Scientist: The target is a bacterial MBL fold hydrolase: MSTNPETPQWFALTPRVWTTSVEPGSVTCGLVAGEDHVLLIDTGSTPEQGHTLAMSAARMLGRPVDRIVVTHHHYDHSGGLPGITDAEVWMHEAALAHCPDLHVDHPVSLMAYVNLGGLGAEVIHPGPAHTDGDLIVIVRDEKITFVGDLVETAGEPQSDETTDVRGWPRAIDSVITGTDGAGIYVPGHGQPIDATGVMNQRAQLAERIPTNIPLTDRHLPLP

The starting design is a 65-residue minibinder: MDNEEIKEILSELIEGLEELIELLEEIEKDNGDGNDDIEDKILSAISMVRFIIWILKMAILDLSR

Predicted complex (target, then binder):
Amino acid sequence: MSTNPETPQWFALTPRVWTTSVEPGSVTCGLVAGEDHVLLIDTGSTPEQGHTLAMSAARMLGRPVDRIVVTHHHYDHSGGLPGITDAEVWMHEAALAHCPDLHVDHPVSLMAYVNLGGLGAEVIHPGPAHTDGDLIVIVRDEKITFVGDLVETAGEPQSDETTDVRGWPRAIDSVITGTDGAGIYVPGHGQPIDATGVMNQRAQLAERIPTNIPLTDRHLPLP
Amino acid sequence: MDNEEIKEILSELIEGLEELIELLEEIEKDNGDGNDDIEDKILSAISMVRFIIWILKMAILDLSR
Repeated sequence: MSTNPETPQWFALTPRVWTTSVEPGSVTCGLVAGEDHVLLIDTGSTPEQGHTLAMSAARMLGRPVDRIVVTHHHYDHSGGLPGITDAEVWMHEAALAHCPDLHVDHPVSLMAYVNLGGLGAEVIHPGPAHTDGDLIVIVRDEKITFVGDLVETAGEPQSDETTDVRGWPRAIDSVITGTDGAGIYVPGHGQPIDATGVMNQRAQLAERIPTNIPLTDRHLPLP
Repeated sequence: MDNEEIKEILSELIEGLEELIELLEEIEKDNGDGNDDIEDKILSAISMVRFIIWILKMAILDLSR
């Protein structure tokens, strides 16, 4: 049936929340179904992959994806968006500035609420971190938080010119505070972890910030 | 006002905001057969108050460093 890209296999975290992993990069995409709407979180790398993600979700649920959150501008999370039609899209305004050709209905500054019917998603910018425009998605009633690339469980954390090395550990602290350390956290790559796993990664990130560097300029030294 | 006094006031504000959420939840619960537009507004308001509480908690953490 599907030859390219691969047909996603959706793995249930709860009766209303799923994840899948897509290549390249083992990118985790999320799916959240309320009574009225279906939310896709991240879109993969290409328009064809985005189309395949949306269609596989619709086959499983019997109704279309009509809400989308893109957690940040990197191509493996945003690149599938053009392949998905008839959905309202949330993305941070700084992330959109890096991808100005993308169509986004709801540029986010600080927060948005997405009502799915009997279930909702809180869309939060935790401050500049992995990028200048990171969003997390809290499904509070399910105790599941999608944290994008603030957390990585499939490899080493990555940085680029949009990364705020001081902000990244603080953003992780903010996420744990805002969610009370509850439940599980879904990274942008790899398998979900609990708050202890998140705080272990926070500690490892903080060790990479040299203590003798002046507070006026910080860069995360990556391998 | 020193950092401990500020943290105490912020904690009291958080308690008040949590009570506001409880009242909003009572309205939402009692709106079982009500207008879907009202429900959406109440749910949005609850999420906004939770976000305010979140910001105040971060302020308390900053004062504790």

How does it sit on the target?

Colleague: Its second helix lies across strands and helices of the target. At one end, binder Asp40 hydrogen-bonds to target Asn115, while binder Leu43 and Ser47 rest on target Tyr113. In the middle, binder Arg50 lies against target Arg140, and binder Phe51 and Trp54 cover a largely nonpolar patch around target Ile124. Further along, binder Lys57, Met58 and Leu61 gather around target Thr177. Salt bridges join binder Lys57 to target Asp180 and binder Asp62 to target Arg170.

All structures and effects here are computed, not measured, with each effect resting on a structure predictor's assessment of the interface.

Scientist: What does p.Met58Trp do to the binder?

Colleague: It is predicted to impair binding greatly. Methionine touches target Ser174 and Thr177, whereas tryptophan keeps only Ser174. The rigid ring probably follows this helix surface less well than a flexible chain.

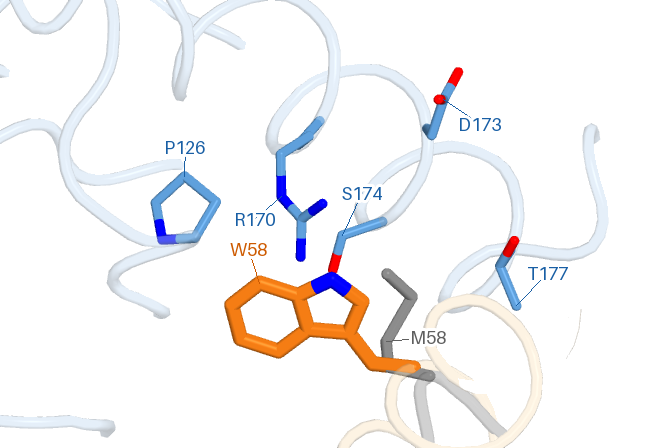
The p.Met58Trp site, with the old side chain gray, the new one orange and target residues, including Ser174 and Thr177, blue. Each close-up shows one of several predicted models, with close polar atoms joined by dashes; the text follows the consensus of the predictions, so the two can differ.

Scientist: And p.Arg50Leu, midway along that binder helix?

Colleague: Predicted binding is about the same, so arginine stays. Leucine leaves the like-charged target Arg140 for target Glu122, but the binder shifts and loses its Asp40 hydrogen bond, Leu43's contact and part of Phe51's packing. Gains and losses may cancel.

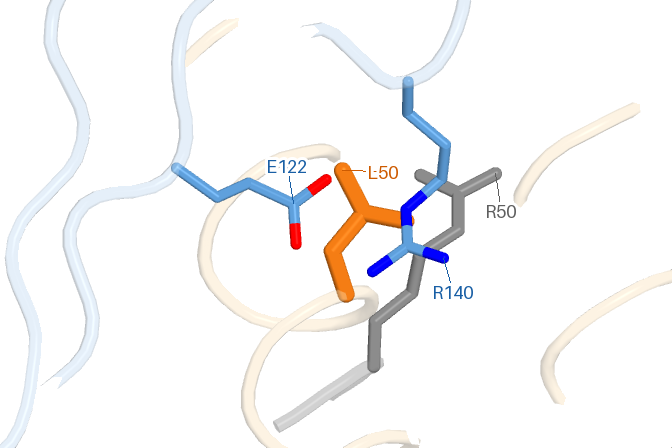
Mutation p.Arg50Leu with target Glu122 and Arg140.

Scientist: How does p.Met58Arg fare?

Colleague: By the model, this mutant is far less likely to bind. Arginine hydrogen-bonds to the backbone of target Pro126 but gives up methionine's packing, and binder Trp54 loses a hydrogen bond to target Ser174. Both replacements at 58 abandon target Thr177, which suggests that covering it matters.

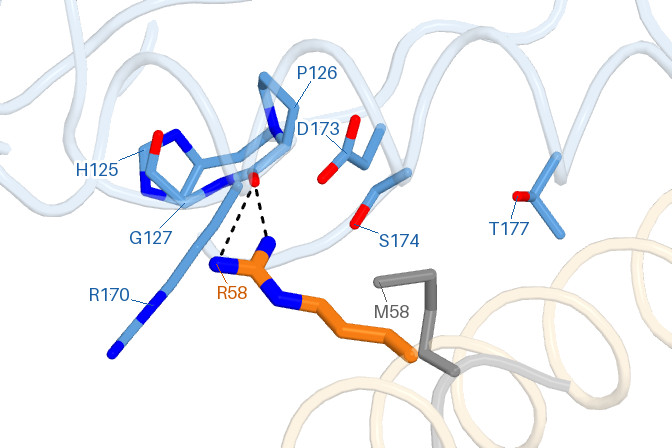
Mutation p.Met58Arg with target Pro126, Ser174 and Thr177.

Scientist: What about p.Ser44Val?

Colleague: It makes no real difference to predicted binding and is not kept. Either side chain only grazes target Tyr113, so the added nonpolar surface seems to have little to cover.

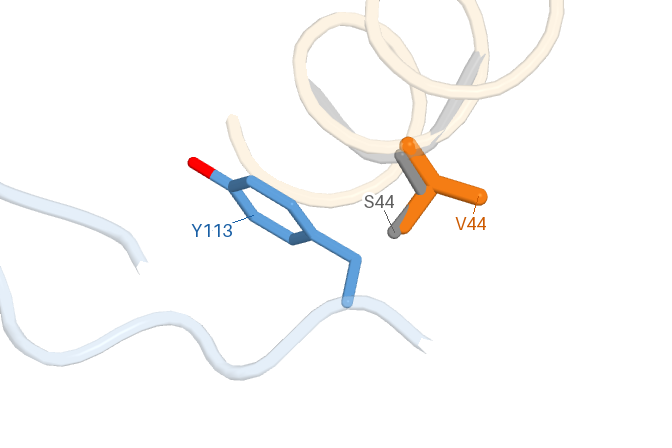
Mutation p.Ser44Val beside target Tyr113.

Scientist: What happens with p.Lys57Gln?

Colleague: The model makes binding less likely. Lysine lies along target Thr177 and pairs with target Asp180. The shorter, neutral glutamine loses that salt bridge and hardly reaches Thr177, so both charge and length may count.

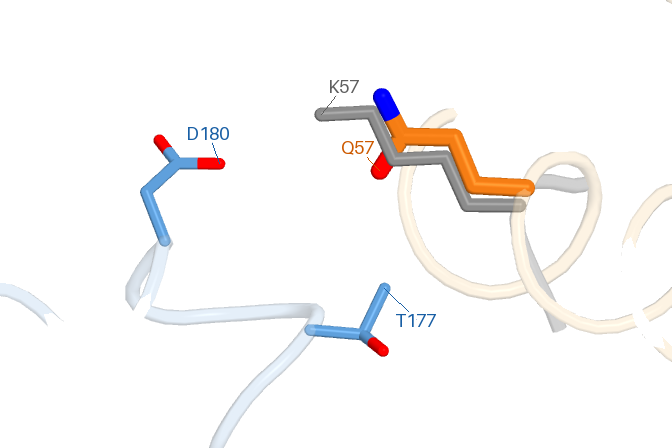
Mutation p.Lys57Gln with target Thr177 and Asp180.

Scientist: And p.Phe51Met?

Colleague: That is predicted to impair binding severely. Methionine still meets target Leu110, Met111 and Ile124, as phenylalanine does, though binder Leu61 loses target Thr177. A broad, flat ring may fill this nonpolar patch better than a thin chain with the same neighbours.

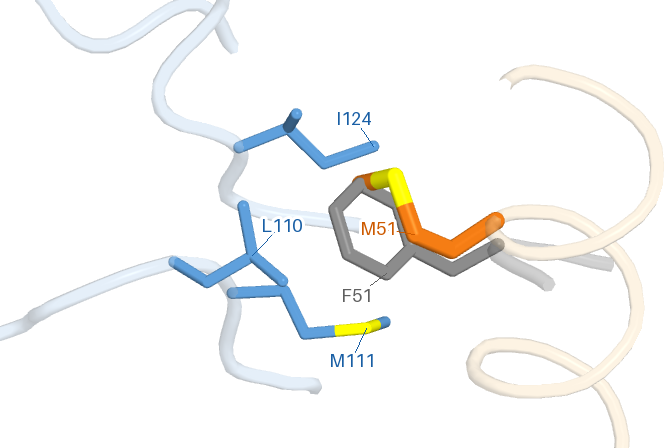
Mutation p.Phe51Met among target Leu110, Met111 and Ile124.

Scientist: What comes of p.Ser47Ala?

Colleague: It is predicted to improve binding, and this mutant becomes the best design so far. Both residues sit against target Tyr113, so the contacts alone don't explain the gain. Plausibly a methyl group suits the aromatic ring better than a hydroxyl, which is costly to bury without a partner.

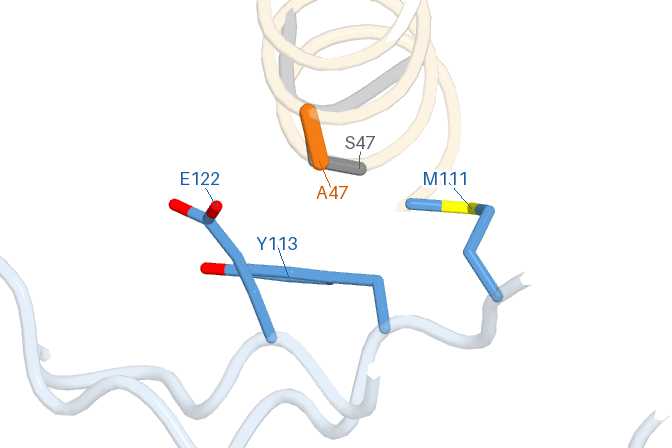
Mutation p.Ser47Ala with target Met111, Tyr113 and Glu122.

Scientist: With Ala47 carried forward, what does p.Leu61Phe do?

Colleague: Binding is about as likely as before, by the model, and leucine stays. The ring leans on target Asp173 where leucine leans on Thr177, apparently an even trade along the target helix.

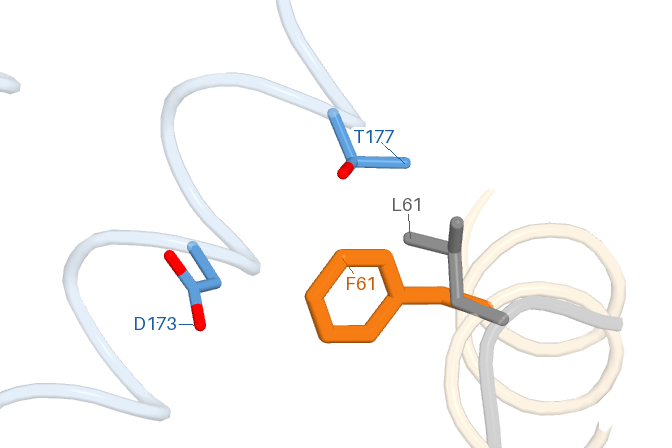
Mutation p.Leu61Phe with target Asp173 and Thr177.

Scientist: How about p.Ala47Arg?

Colleague: This mutant is less likely to bind, according to the model. Arginine keeps the contact with target Tyr113, but binder Leu43 comes off that ring and binder Asp40 loses its hydrogen bond to target Asn115. The long, charged side chain may prop this end of the helix away.

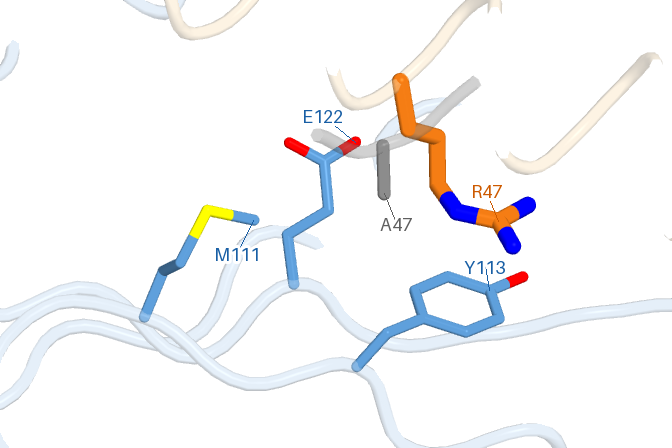
Mutation p.Ala47Arg with target Met111, Tyr113 and Glu122.

Scientist: What of p.Glu18Lys, in the binder's first helix?

Colleague: The prediction is essentially unchanged, and the mutation is dropped. Neither residue makes lasting contact with the target, which probably explains why reversing the charge matters so little. Binder Met58 picks up target Arg170 and Asp173, without evident benefit.

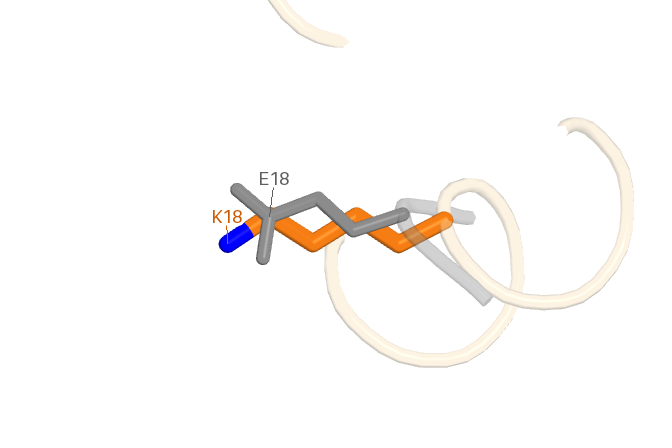
Mutation p.Glu18Lys, with no target residue near enough to draw.

Scientist: Back on the second helix, what about p.Leu43Met?

Colleague: Predicted binding holds level, so leucine remains. Methionine takes over the contact with target Tyr113, and binder Glu39 gains a hydrogen bond to target Asn115. Either nonpolar chain seems adequate beside the ring.

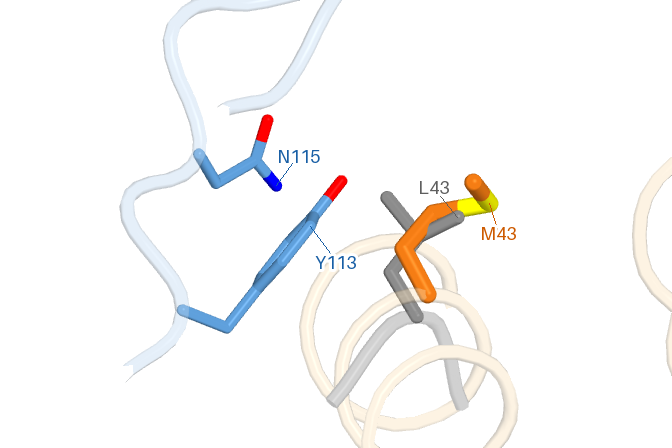
Mutation p.Leu43Met with target Tyr113 and Asn115.

Scientist: What is the effect of p.Arg50Ser?

Colleague: Binding becomes much less likely in the model. Serine removes the positive charge beside target Arg140, but also the packing against it, and finds no other partner. Binder Leu61 loses target Thr177 too. Since leucine is tolerated at 50, reaching the target appears to matter more than charge.

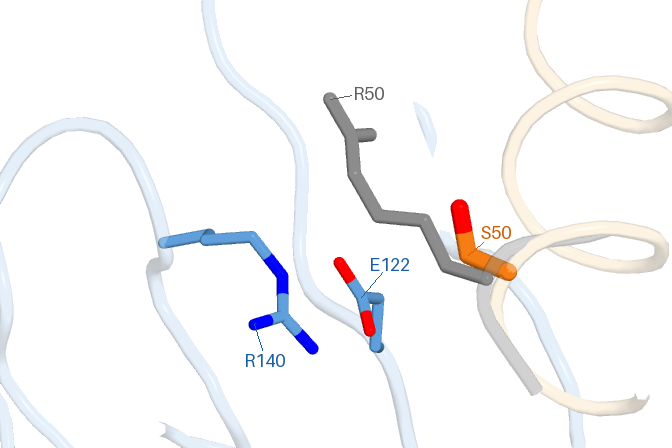
Mutation p.Arg50Ser with target Glu122 and Arg140.

Scientist: And p.Trp54Met?

Colleague: This mutant is more likely to bind, by the model, and is now the best design so far. Tryptophan touches target Ile124, Ile138, Ser174 and Gly178 and hydrogen-bonds to Ser174. Methionine keeps only the packing against Ser174 and Gly178. Nearby, binder Met58 gains target Asp173 and binder Leu61 leaves target Thr177. These contacts don't readily explain the result, though a slimmer side chain may let the binder settle more comfortably against the target helix.

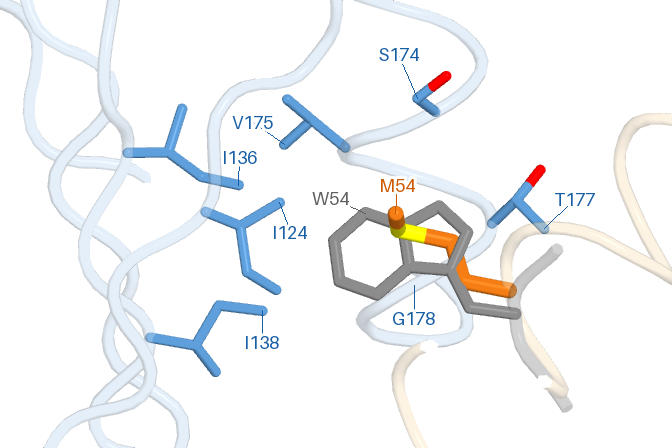
Mutation p.Trp54Met with target Ile124, Ile138, Ser174 and Gly178.

Scientist: With Ala47 and Met54 in place, what does p.Ser44Thr do?

Colleague: It leaves predicted binding much as it is, and serine stays. Threonine only brushes target Tyr113, like serine and valine, which fits a position at the rim of the interface.

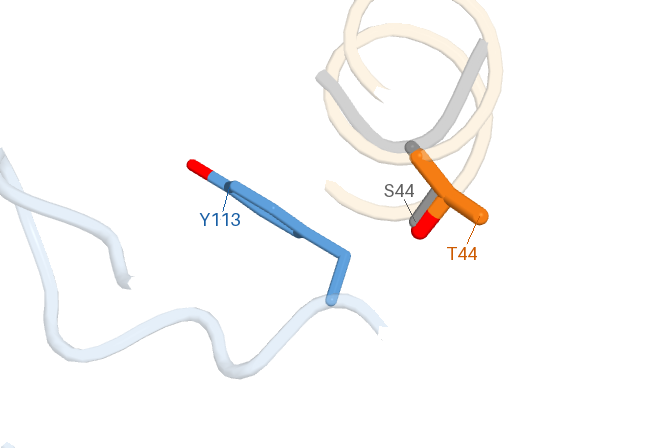
Mutation p.Ser44Thr beside target Tyr113.

Scientist: How does p.Arg65Gln fare, at the binder's C-terminus?

Colleague: The model sees little change, so it is not adopted. In the best design so far, Arg65 forms a salt bridge with target Asp173 but also sits near the positive target Arg170 and Arg202. Glutamine has no stable contact, so it may shed attraction and repulsion in similar measure.

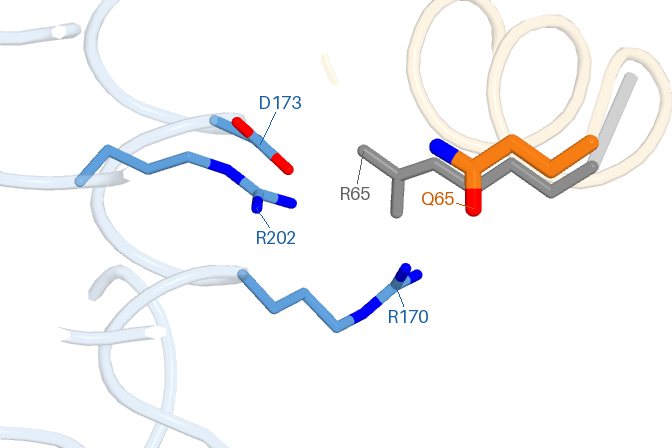
Mutation p.Arg65Gln with target Arg170, Asp173 and Arg202.

Scientist: What about p.Ala47Trp?

Colleague: It is predicted to impair binding sharply. Tryptophan reaches beyond target Tyr113 to Met111, Ala112 and Glu122, yet touching more need not mean fitting better. Together with arginine's result, this suggests that the helix lies close to the target strand here and wants a small residue.

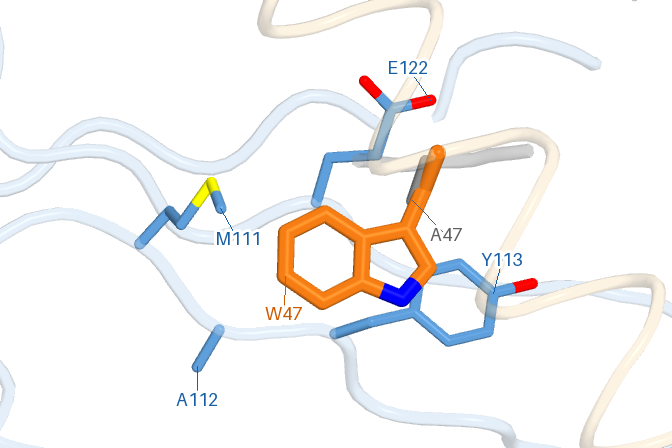
Mutation p.Ala47Trp with target Met111, Ala112, Tyr113 and Glu122.

Scientist: What happens with p.Phe51Arg?

Colleague: By the model, the mutant is less likely to bind. Arginine keeps phenylalanine's contacts with target Leu110, Met111 and Ile124 and adds a hydrogen bond to the backbone of target His125. That probably fails to repay losing the ring and placing a charge on a nonpolar patch.

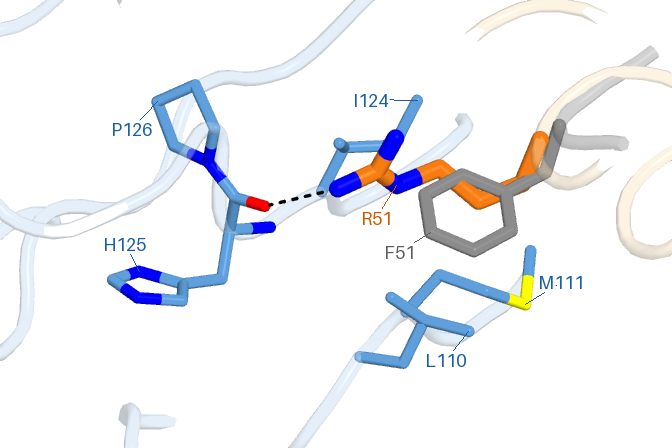
Mutation p.Phe51Arg with target Leu110, Met111, Ile124 and His125.

Scientist: And p.Arg65Glu?

Colleague: Predicted binding is about the same, and arginine is retained. Glutamate could in principle pair with target Arg170 or Arg202, but it settles on neither, and the bridge to target Asp173 is gone. The chain end may be too mobile for its charge to count.

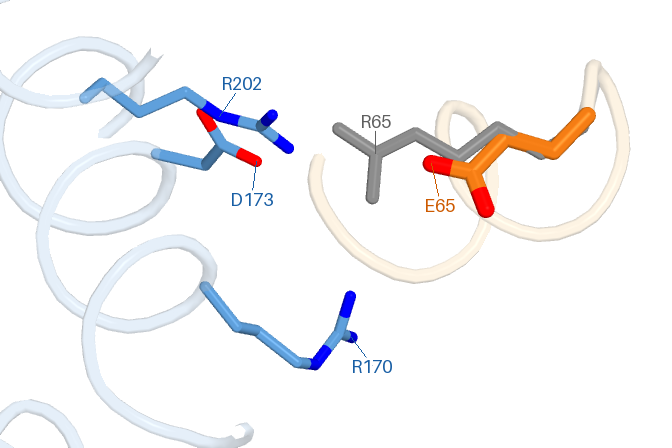
Mutation p.Arg65Glu with target Arg170, Asp173 and Arg202.

Scientist: Which design is best overall?

Colleague: The one carrying p.Ser47Ala and p.Trp54Met, which the model finds far more likely to bind than the start, with a confidently predicted interface. Its sequence is: MDNEEIKEILSELIEGLEELIELLEEIEKDNGDGNDDIEDKILSAIAMVRFIIMILKMAILDLSR

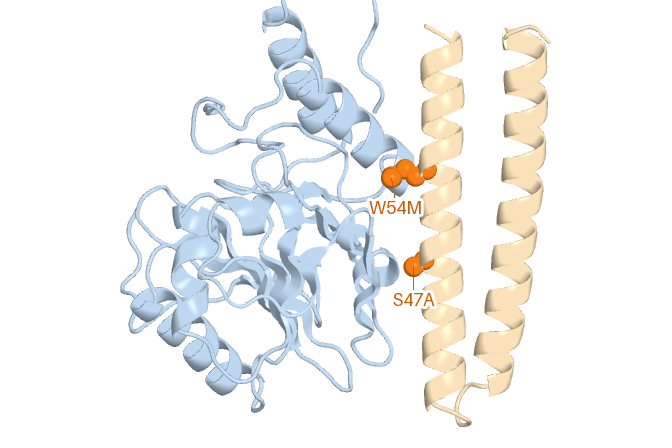
The whole final complex, with the target pale blue, the binder pale orange and the changed side chains, Ala47 and Met54, as orange spheres.

Scientist: So what does this target want from a binder?

Colleague: The predictions favor one helix face with side chains sized to each part of the surface. At its core, they favor a small, nonpolar alanine at binder position 47 against target Tyr113, and phenylalanine at 51 on target Leu110, Met111 and Ile124. Flexible methionines suit binder positions 54 and 58, along the target helix from Asp173 to Gly178.

On the flanks, binder position 50 appears to need enough length to reach the target, as arginine or leucine has, and 57 does better with a lysine that can pair with target Asp180. Binder Asp40 and Asp62 make polar links to target Asn115 and Arg170, though no mutant tests them directly. Binder positions 18, 43, 44, 61 and 65 tolerate the changes tried.

The predictions argue against bulk at 47, tryptophan or arginine at 58, losing the ring at 51, shortening 50 to serine and putting glutamine at 57. They also caution against judging a residue by how much it touches: at both 47 and 54, tryptophan reaches more of the target, yet the smaller residue is predicted to bind better.